# Nanobody mutations at the interface with an MbcA/ParS/Xre antitoxin

The target was an MbcA/ParS/Xre antitoxin family protein from Oceanospirillales.

Target sequence: MTSTNAREVPDEALVLGTAIANLRPLLDLTHAELHKIIGRDRKTIARSGIEPASPSGQLATLLIRVYRSAHVLMGDDNGVIHWLNTRNKAFGRQPKELLFTTQGLVSVVSYLDAHRGKV

Starting nanobody, numbered sequentially along the chain: QVQLVQSGGGLVQAGGSLRLSCAASVRLSSIFVMGWYRQAPGKQRELVADINTRGITTYADSGKGRFTISRDNAKNTVYLQMNRLKPEDTAVYYCHAMLISSGLESAWGQGTQVTVSS

This is the structural model for those sequences.
């Protein structure tokens, strides 16, 4: 089947865009911060979603994993926000500061997954 | 692997109401975000409303003020109450859930037709 919609949005891109928009307030991120983390602004996400295989989609997926793994470990959203904004000795800084580069985001995911994987 | 079973829907006159239900085969605490999308003939699928793990809801402009999404954790079910229905709400409505998992696991319900006659 050929796509004839000039801007047809695949279901998976629509869904990921919806998920990341829902995530922003759960992490207490501004729209500007989210844009910097995943490389896609609010209007583009709303209009076009985020293709999961794209660079922005991969970053968005990692950010969702940060939330999910931190939530399991911290127990609630306030705990997640507190953890992200508190200096962590393993990182030498607030984990939130690491979210703004790909290397940093992966490091946070790896840290959380290692601790969550014992569950 | 997760299954979503939809119920509700059907034919209703303009101005009427319908309640859509979507029951999940897993606890809602395992679901990051769950919600409703719709697809009218000749149009792409669009978000209608969703609800996340904290109960924060999002509504598309087309249904804002008329539609209410809610959840019942005991029944593993999410509901979409649709009031003051208009013919332009006619579409197949799909429930979708994204799971708490490393792989972005998600599932779609089977779809239910909503037809609003004038």
């Amino acid at each position: 089947m050929t796509s004839t919609n000039a801007r047809e949005v695949p279901d998976e891109a629509l869904v990921l865009g919806t998920a990341i928009a829902n995530l922003r307030p759960l992490l207490d991120l501004t729209h500007a911060e989210l844009h910097k983390i995943i490389g896609r602004d609010r209007k583009t996400i709303a209009r076009s979603g985020i293709e999961p295989a794209s660079p922005s989609g991969q970053l968005a997926t990692l950010l969702i994993r940060v939330y999910r793994s931190a939530h399991v470990l911290m127990g609630d959203d306030n705990g997640v926000i507190h953890w992200l904004n508190t200096r962590n000795k393993a990182f030498g800084r607030q984990p939130k500061e690491l979210l703004f580069t790909t290397q940093g985001l992966v490091s946070v995911v790896s840290y959380l997954d290692a601790h969550r994987g014992k569950v | 692997q997760v299954q979503l079973v939809q119920s509700g829907g059907g034919l209703v006159q303009a101005g009427g109401s319908l309640r859509l239900s979507c029951a999940a085969s897993v606890r809602l605490s395992s679901i990051f975000v769950m919600g409703w999308y719709r697809q009218a003939p000749g149009k792409q699928r669009e978000l209608v409303a969703d609800i996340n793990t904290r109960g924060i809801t999002t509504y598309a402009d087309s249904g804002k003020g008329r539609f209410t999404i809610s959840r019942d954790n005991a029944k593993n079910t999410v509901y979409l109450q649709m009031n003051r229905l208009k013919p332009e709400d006619t579409a197949v409505y799909y429930c979708h859930a994204m799971l708490i998992s490393s792989g972005l696991e998600s599932a779609w319900g089977q779809g239910t037709q909503v037809t609003v006659s004038s």

All structures and binding outcomes here were computed, and none was measured experimentally.

## CDR2 and the surface around target Asn22

Round 1 tested V33I/D50Y/L104I. In the starting binder, Val33 in CDR1 lay against target Ala19, Asp50 in CDR2 hydrogen-bonded to target Asn22, and Leu104 in CDR3 rested on target Thr61 and Ile64. In summary, the prediction was an improvement, and this variant became the parent sequence. Ile33 reached Asn22 as well as Ala19, Tyr50 traded the hydrogen bond for packing against target Thr18 and Asn22, and Ile104 kept the leucine's partners. Binder Ile100 also gained target Ile64. Broader nonpolar contact may have helped, although no mutation was isolated.

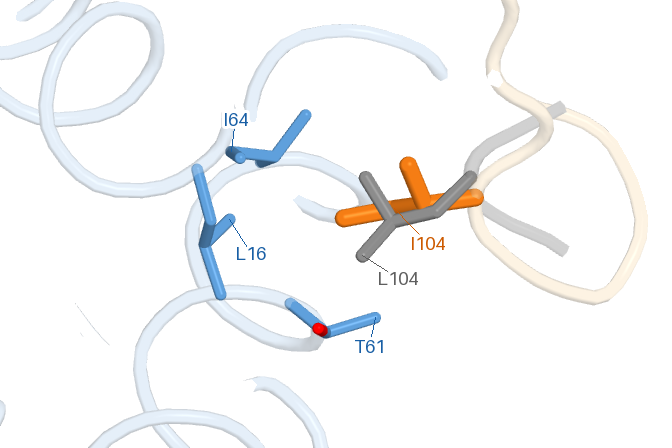
L104I beside target Leu16, Thr61 and Ile64, with the old side chain in gray, the new one in orange and target residues in blue. Only one of the repeated predictions is pictured each time, with dashes for its possible hydrogen bonds; some don't hold up in repeat predictions, and the text doesn't count them.

Round 2 introduced Y50K/N52H/H96Y/S101P. Binder Tyr50 and Asn52 both touched target Asn22. In CDR3, His96 sat on target Val15, and the Ser101 backbone hydrogen-bonded to target Arg68. The resulting binder was predicted to bind far more loosely than the parent sequence. No reliable complex emerged, so the cause was unresolved, though proline could have distorted the backbone near Arg68.

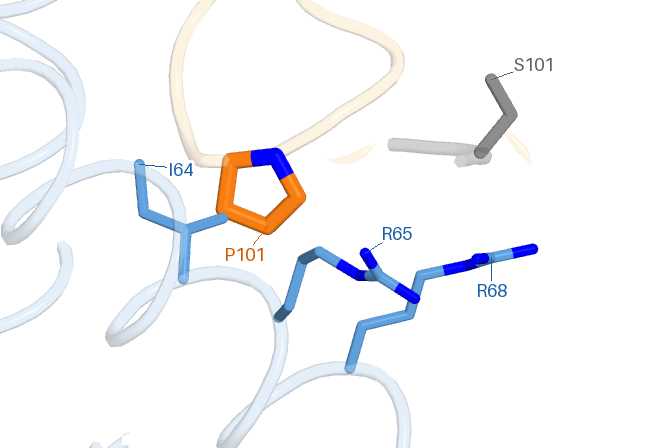
S101P, laid onto the earlier design's pose, near target Ile64, Arg65 and Arg68.

Round 3 combined N52D/R54L/I100D/I104Y. Binder Asn52 contacted target Asn22, while Arg54 lay along target Leu26 and formed a salt bridge with Asp77. Binder Ile100 touched target Ile64 and Arg68, and Ile104 touched Thr61 and Ile64. This was probably a much worse binder, and it could not be placed with confidence. Putting a charge where Ile100 had met a hydrophobic side chain was one plausible cost.

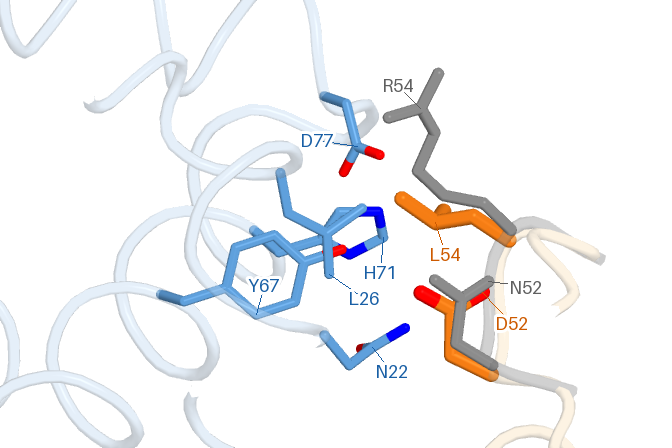
R54L and N52D, laid onto the earlier design's pose, with target Asn22, Leu26, Tyr67, His71 and Asp77.

## CDR1, CDR3 and the target helices

Round 4 tested Y50D/T53I/I104P/S106N. Binder Tyr50 covered target Thr18 and Asn22, and Ile104 met target Thr61 and Ile64. Thr53 and Ser106 only grazed target Tyr67 and Val15, respectively. The computed result was an improvement, making this the new parent sequence. Asp50 recovered its hydrogen bond to Asn22, Ile53 settled against Tyr67, and Pro104 contacted target Pro52 and Thr61, while Asn106 remained peripheral. Binder Met98 gained target Leu16, and binder Arg45 lost target Leu14. Proline may have stiffened CDR3 in a useful shape, and isoleucine offered the tyrosine ring more nonpolar surface. Tyr50 was evidently dispensable.

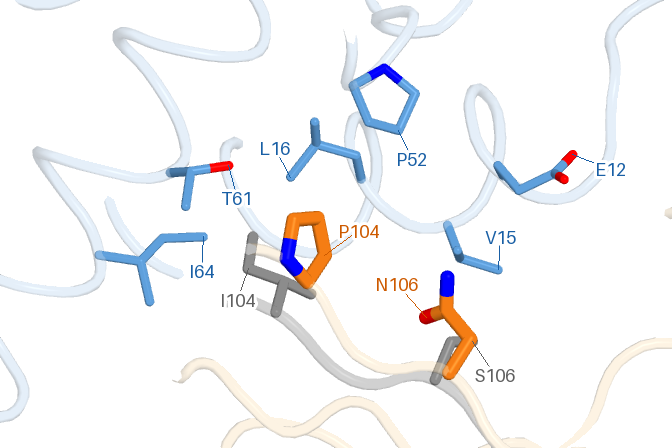
I104P and S106N with target Glu12, Val15, Leu16, Pro52, Thr61 and Ile64.

Round 5 evaluated N52Q/I100L/S102A/N106Y. Binder Asn52 hydrogen-bonded to target Asn22. Ile100 lay against target Ile64 and Arg65, with a backbone hydrogen bond to Arg68, whereas Ser102 and Asn106 made only glancing contacts. The variant was expected to bind much more weakly than the parent sequence and had no dependable pose. Even conservative changes in length or branching may have disturbed the fit at binder positions 52 and 100.

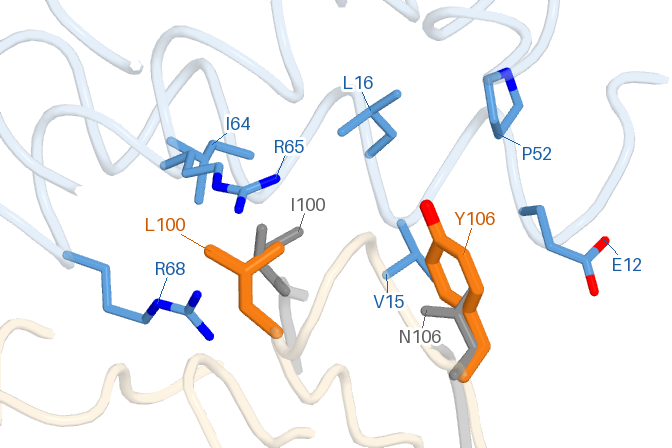
I100L and N106Y near target Glu12, Val15, Leu16, Pro52, Ile64, Arg65 and Arg68.

Round 6 introduced F32Y/T58S/S101R/N106F. In CDR1, Phe32 sat among target Ala19, Leu23, Leu26, Ile64 and Tyr67. Thr58 in CDR2 hydrogen-bonded to target Asn22, and Ser101 and Asn106 were marginal. The prediction indicated a worse binder. Tyr32 retained only Ala19 and Ile64, Ser58 lost the hydrogen bond, and Arg101 stayed marginal. Phe106 gained packing on target Glu12, Val15 and Pro52, but framework Tyr37 and Gln44 lost hydrogen bonds to target Thr18 and Val9. The added hydroxyl at position 32 may have suited its largely nonpolar surroundings poorly.

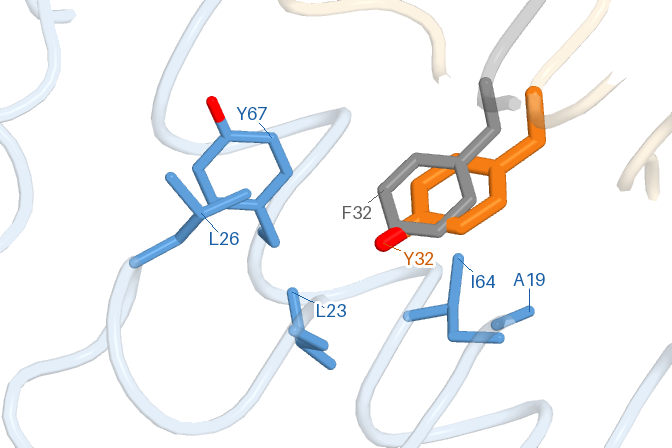
F32Y among target Ala19, Leu23, Leu26, Ile64 and Tyr67.

Round 7 combined F32L/I33F/I53L/G103S. Binder Phe32 occupied the same hydrophobic patch, Ile33 touched target Ala19 and Asn22, Ile53 touched target Tyr67, and Gly103 brushed target Thr61. The predicted outcome was a large setback, with no credible docking arrangement. Shrinking one CDR1 side chain while enlarging its neighbor may have spoiled the loop's fit.

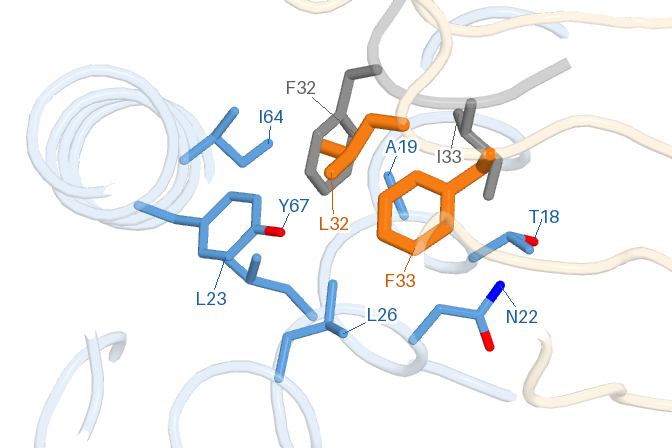
F32L and I33F with target Thr18, Ala19, Asn22, Leu23, Leu26, Ile64 and Tyr67.

Round 8 altered CDR3 alone with H96P/I100L/S101H/S102F. Binder His96 contacted target Val15, Ile100 engaged target Ile64, Arg65 and Arg68, and both serines lay loosely beside Arg65. Modelled binding was far weaker than for the parent sequence, and the placement was uncertain. Proline could have disrupted the strand leading into CDR3, although the variant also shared I100L with round 5.

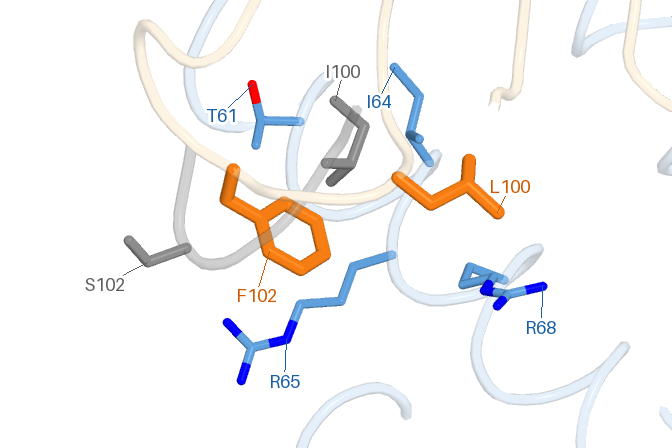
I100L and S102F near target Thr61, Ile64, Arg65 and Arg68.

## CDR2 and the surface around target Asp77

Round 9 tested N52T/R54G/H96W/S101W. Binder Asn52 bonded to target Asn22, and Arg54 engaged target Leu26 and Asp77. His96 rested on target Val15, and Ser101 skimmed target Arg65. The calculation pointed to a much worse binder. Thr52 contacted Leu26 instead of Asn22, and Gly54 only grazed target Tyr67, His71 and Asp77. Trp96 kept Val15, and Trp101 added little. The loss of polar CDR2 interactions without replacement was a likely contributor.

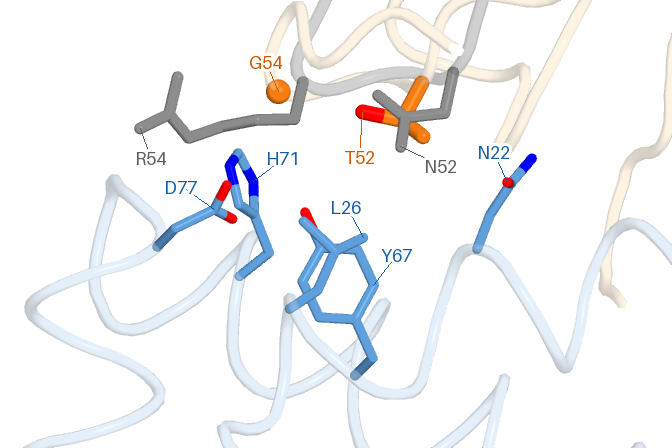
R54G and N52T with target Asn22, Leu26, Tyr67, His71 and Asp77.

Round 10 introduced I33V/R54S/T57P/G103F. Binder Ile33 touched target Ala19 and Asn22, and Arg54 held its salt bridge to target Asp77. Thr57 had no stable partner, and Gly103 was only just in reach of target Thr61. Overall, this was a predicted improvement and became the parent sequence. Ser54 hydrogen-bonded to target Tyr67, His71 and Asp77, and Phe103 packed against target Pro52. Val33 and Pro57 made no lasting contact. Binder Phe32 gave up target Ala19, Leu23 and Leu26, while Arg45 regained target Leu14 and Thr58 packed against Asn22. A small hydroxyl side chain may have fitted this polar cluster better than arginine, supplying bonds that glycine could not, and aromatic rings often pair well with proline.

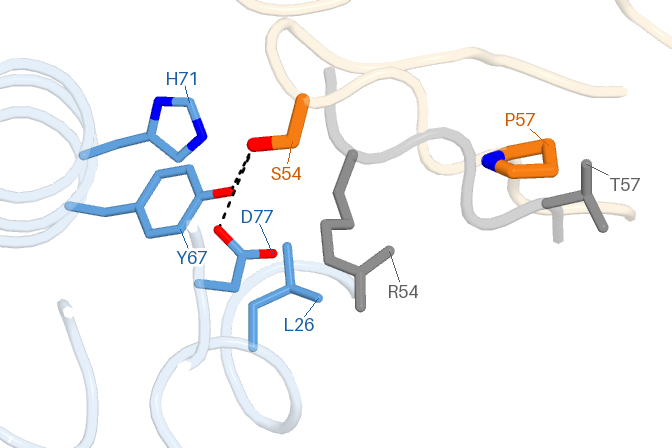
R54S and T57P with target Leu26, Tyr67, His71 and Asp77.

Round 11 evaluated S54R/F103G/P104F. These replaced binder Ser54 in the polar cluster, Phe103 on target Pro52, and Pro104 on target Pro52 and Thr61. The resulting binder was predicted to be far weaker than the parent sequence. The pose shifted, Arg54 rebuilt its salt bridge to target Asp77, and binder Phe32 returned to target Ala19, Leu23 and Leu26. Gly103 made no stable contact, and Phe104 lay on target Thr61, Ile64 and Arg65. The restored interactions apparently did not compensate for losing the serine's bonds and the hold on Pro52.

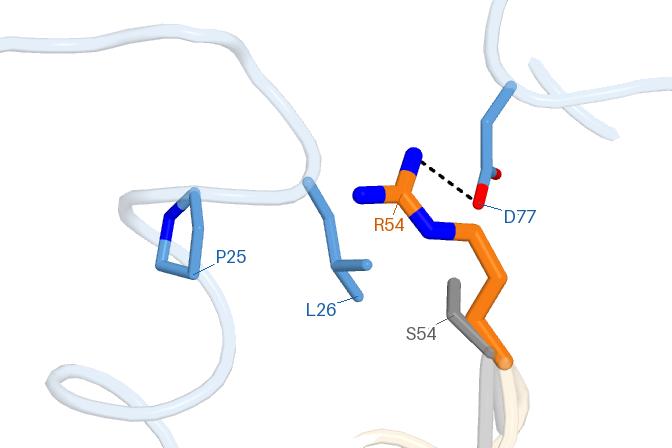
S54R, with the old binder laid onto the new pose, near target Pro25, Leu26 and Asp77.

## CDR3 and its neighboring loops

Round 12 combined F32W/D50M/I100V/F103W. Binder Phe32 contacted target Ile64 and Tyr67, and Asp50 lightly touched target Thr18 and Asn22. Ile100 engaged target Ile64, Arg65 and Arg68, and Phe103 covered target Pro52. This was probably a far worse binder, for which no trustworthy pose was found. The tryptophans may have been too bulky, or valine too short, but these effects could not be separated.

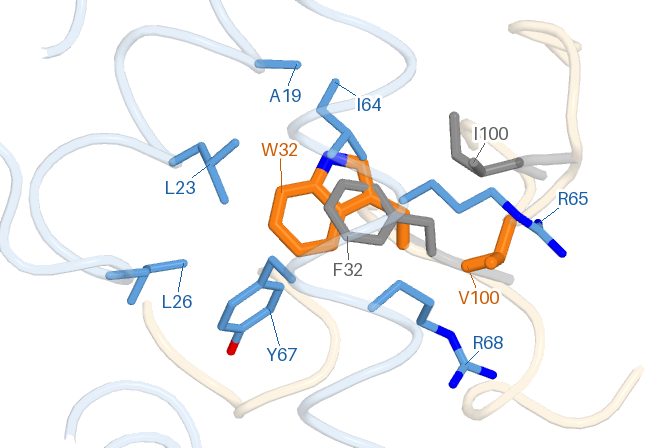
F32W and I100V with target Ala19, Leu23, Leu26, Ile64, Arg65, Tyr67 and Arg68.

Round 13 tested S29Q/T58Q/F103T. Binder Ser29 in CDR1 had no consistent partner, Thr58 sat against target Asn22, and Phe103 against target Pro52. The net prediction was a setback. Gln29 and Gln58 made only slight contact, and Thr103 brushed target Thr61 without holding Pro52. Binder Asp50 regained its hydrogen bond to Asn22, but Ile100 lost its backbone bond to target Arg68. Threonine probably offered too little surface to replace the aromatic ring.

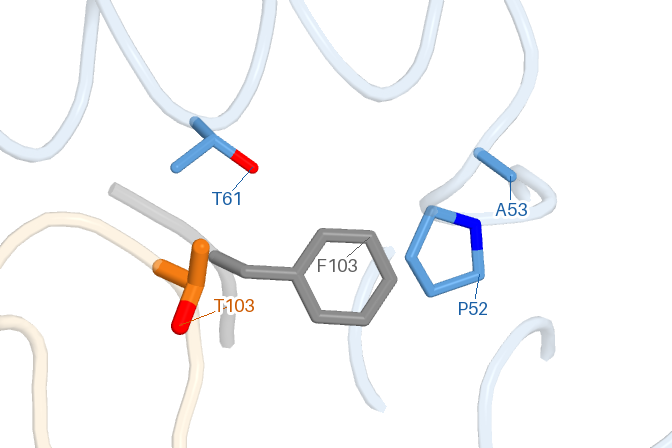
F103T near target Pro52, Ala53 and Thr61.

Round 14 introduced I53R/F103G/P104L. Binder Ile53 now only grazed target Tyr67, while Phe103 and Pro104 shared target Pro52. The variant was expected to bind far less tightly than the parent sequence. Arg53 hydrogen-bonded to target His71, Gly103 had no stable partner, and Leu104 lay on target Thr61 and Ile64. Position 54 was unchanged this time, which strengthened the inference that the Pro52 contacts mattered.

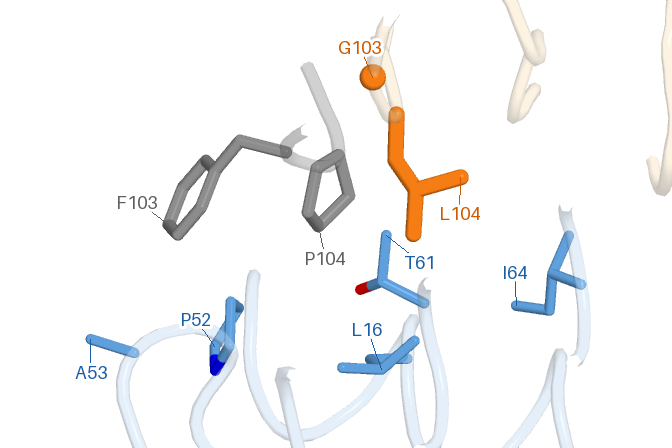
P104L and F103G with target Leu16, Pro52, Ala53, Thr61 and Ile64.

Round 15 evaluated I56Y/I100L/P104Q. Binder Ile56 in CDR2 skimmed target Leu26 and Asp77. Ile100 packed against target Ile64 and Arg65, and Pro104 against target Pro52 and Thr61. The model indicated a much worse binder. In a shifted pose, Leu100 moved to target Tyr67 and Arg68, Gln104 had no lasting contact, and Tyr56 just reached target Asn22. Binder Ser54 lost its bonds to target Tyr67 and His71, suggesting that the fits of CDR3 and CDR2 were coupled.

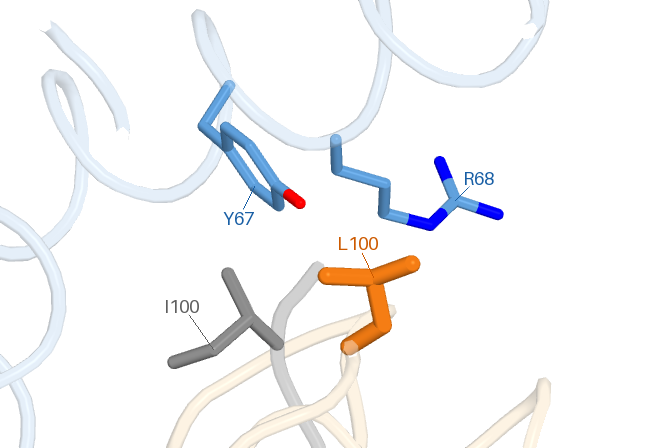
I100L, with the old binder laid onto the new pose, beside target Tyr67 and Arg68.

Round 16 combined F32L/I56L/S101L/S102L. Binder Phe32 rested on target Ile64 and Tyr67, Ile56 was peripheral, and both serines lightly touched target Thr61 and Arg65. The computed outcome was a large setback. Leu32 kept the same partners, Leu56 reached target Pro25, and the Leu101 and Leu102 backbones hydrogen-bonded to target Arg68 and Arg65, respectively. However, the binder shifted, Ser54 again lost target Tyr67 and His71, and Arg45 left target Leu14. Those losses may have outweighed the new contacts.

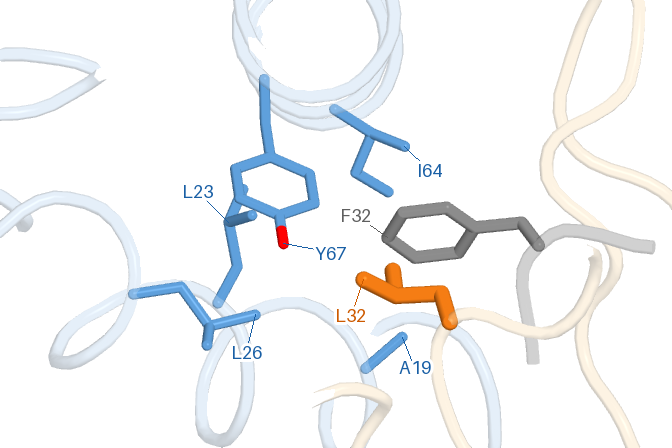
F32L with target Ala19, Leu23, Leu26, Ile64 and Tyr67.

Round 17 tested I53E/T58N/P104I. Binder Ile53 grazed target Tyr67, Thr58 touched target Asn22, and Pro104 met target Pro52 and Thr61. Predicted binding was much weaker than for the parent sequence. Glu53 formed a salt bridge with target Arg68, Asn58 kept Asn22, and Ile104 contacted target Leu16 and Thr61. Although unchanged, binder Phe103 lost Pro52 and Ser54 lost target Asp77. Proline at position 104 may therefore have helped to position the neighboring ring.

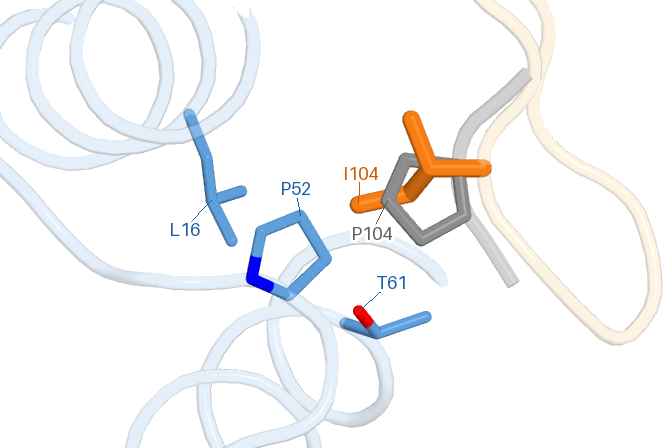
P104I near target Leu16, Pro52 and Thr61.

Round 18 introduced T58Y/M98V/F103M. Binder Thr58 contacted target Asn22, Met98 in CDR3 spanned target Val15 and Ala19, and Phe103 lay on target Pro52. This was probably a far worse binder. It adopted a different pose in which Val98 touched only Ala19, and neither Tyr58 nor Met103 held a stable contact. Valine may have lacked methionine's reach, although the changed pose obscured individual effects.

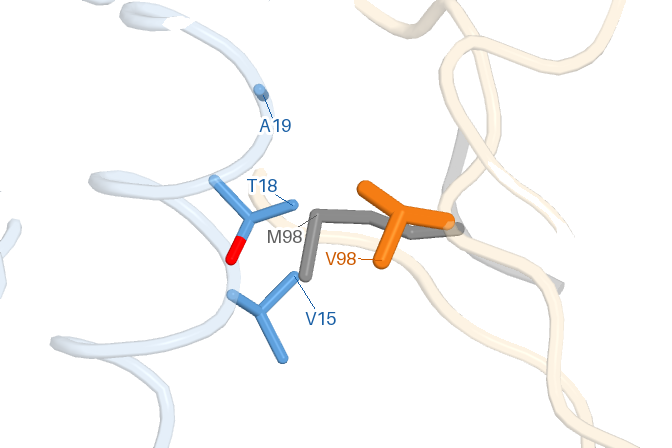
M98V, with the old binder laid onto the new pose, near target Val15, Thr18 and Ala19.

## The interface as a whole

The best design came from round 10 and carried T53I/R54S/T57P/G103F/L104P/S106N relative to the start. It had a confidently modelled interface and was predicted to bind far better than the starting nanobody.

Final sequence: QVQLVQSGGGLVQAGGSLRLSCAASVRLSSIFVMGWYRQAPGKQRELVADINISGIPTYADSGKGRFTISRDNAKNTVYLQMNRLKPEDTAVYYCHAMLISSFPENAWGQGTQVTVSS

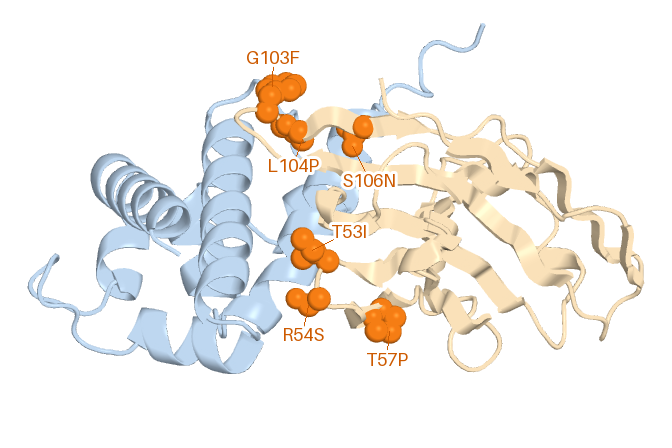
The final complex, with the target in pale blue, the binder in pale orange and side chains that differ from the start as orange spheres.

The predictions favored a binder that covered the target's first helix with framework and CDR3 residues. Binder Tyr37, Leu47, His96, Met98 and Trp108 packed along target Asp11, Leu14, Val15, Thr18 and Ala19. Tyr37 also hydrogen-bonded to target Thr18, Gln44 bonded to the backbone of target Val9, and Arg45 paired with target Asp11. These framework residues were never varied.

Elsewhere, the predictions favored a small hydrogen-bonding side chain, serine, at binder position 54 for target Tyr67, His71 and Asp77, and threonine at position 58 beside target Asn22. Nonpolar side chains suited target Ile64, with binder Phe32 also reaching target Tyr67 and Ile100 engaging target Arg65 and Arg68. Target Pro52 was best served by an aromatic ring followed by proline, as in binder Phe103 and Pro104.

The predictions argued against replacing that pair, or binder Phe32, Asn52, His96 or Ile100, even conservatively. They also disfavored adding bulk at positions 101 and 102, or gaining a salt bridge at the expense of the Ser54 and Pro52 contacts. Because every round changed several residues, these preferences remained inferences from combinations.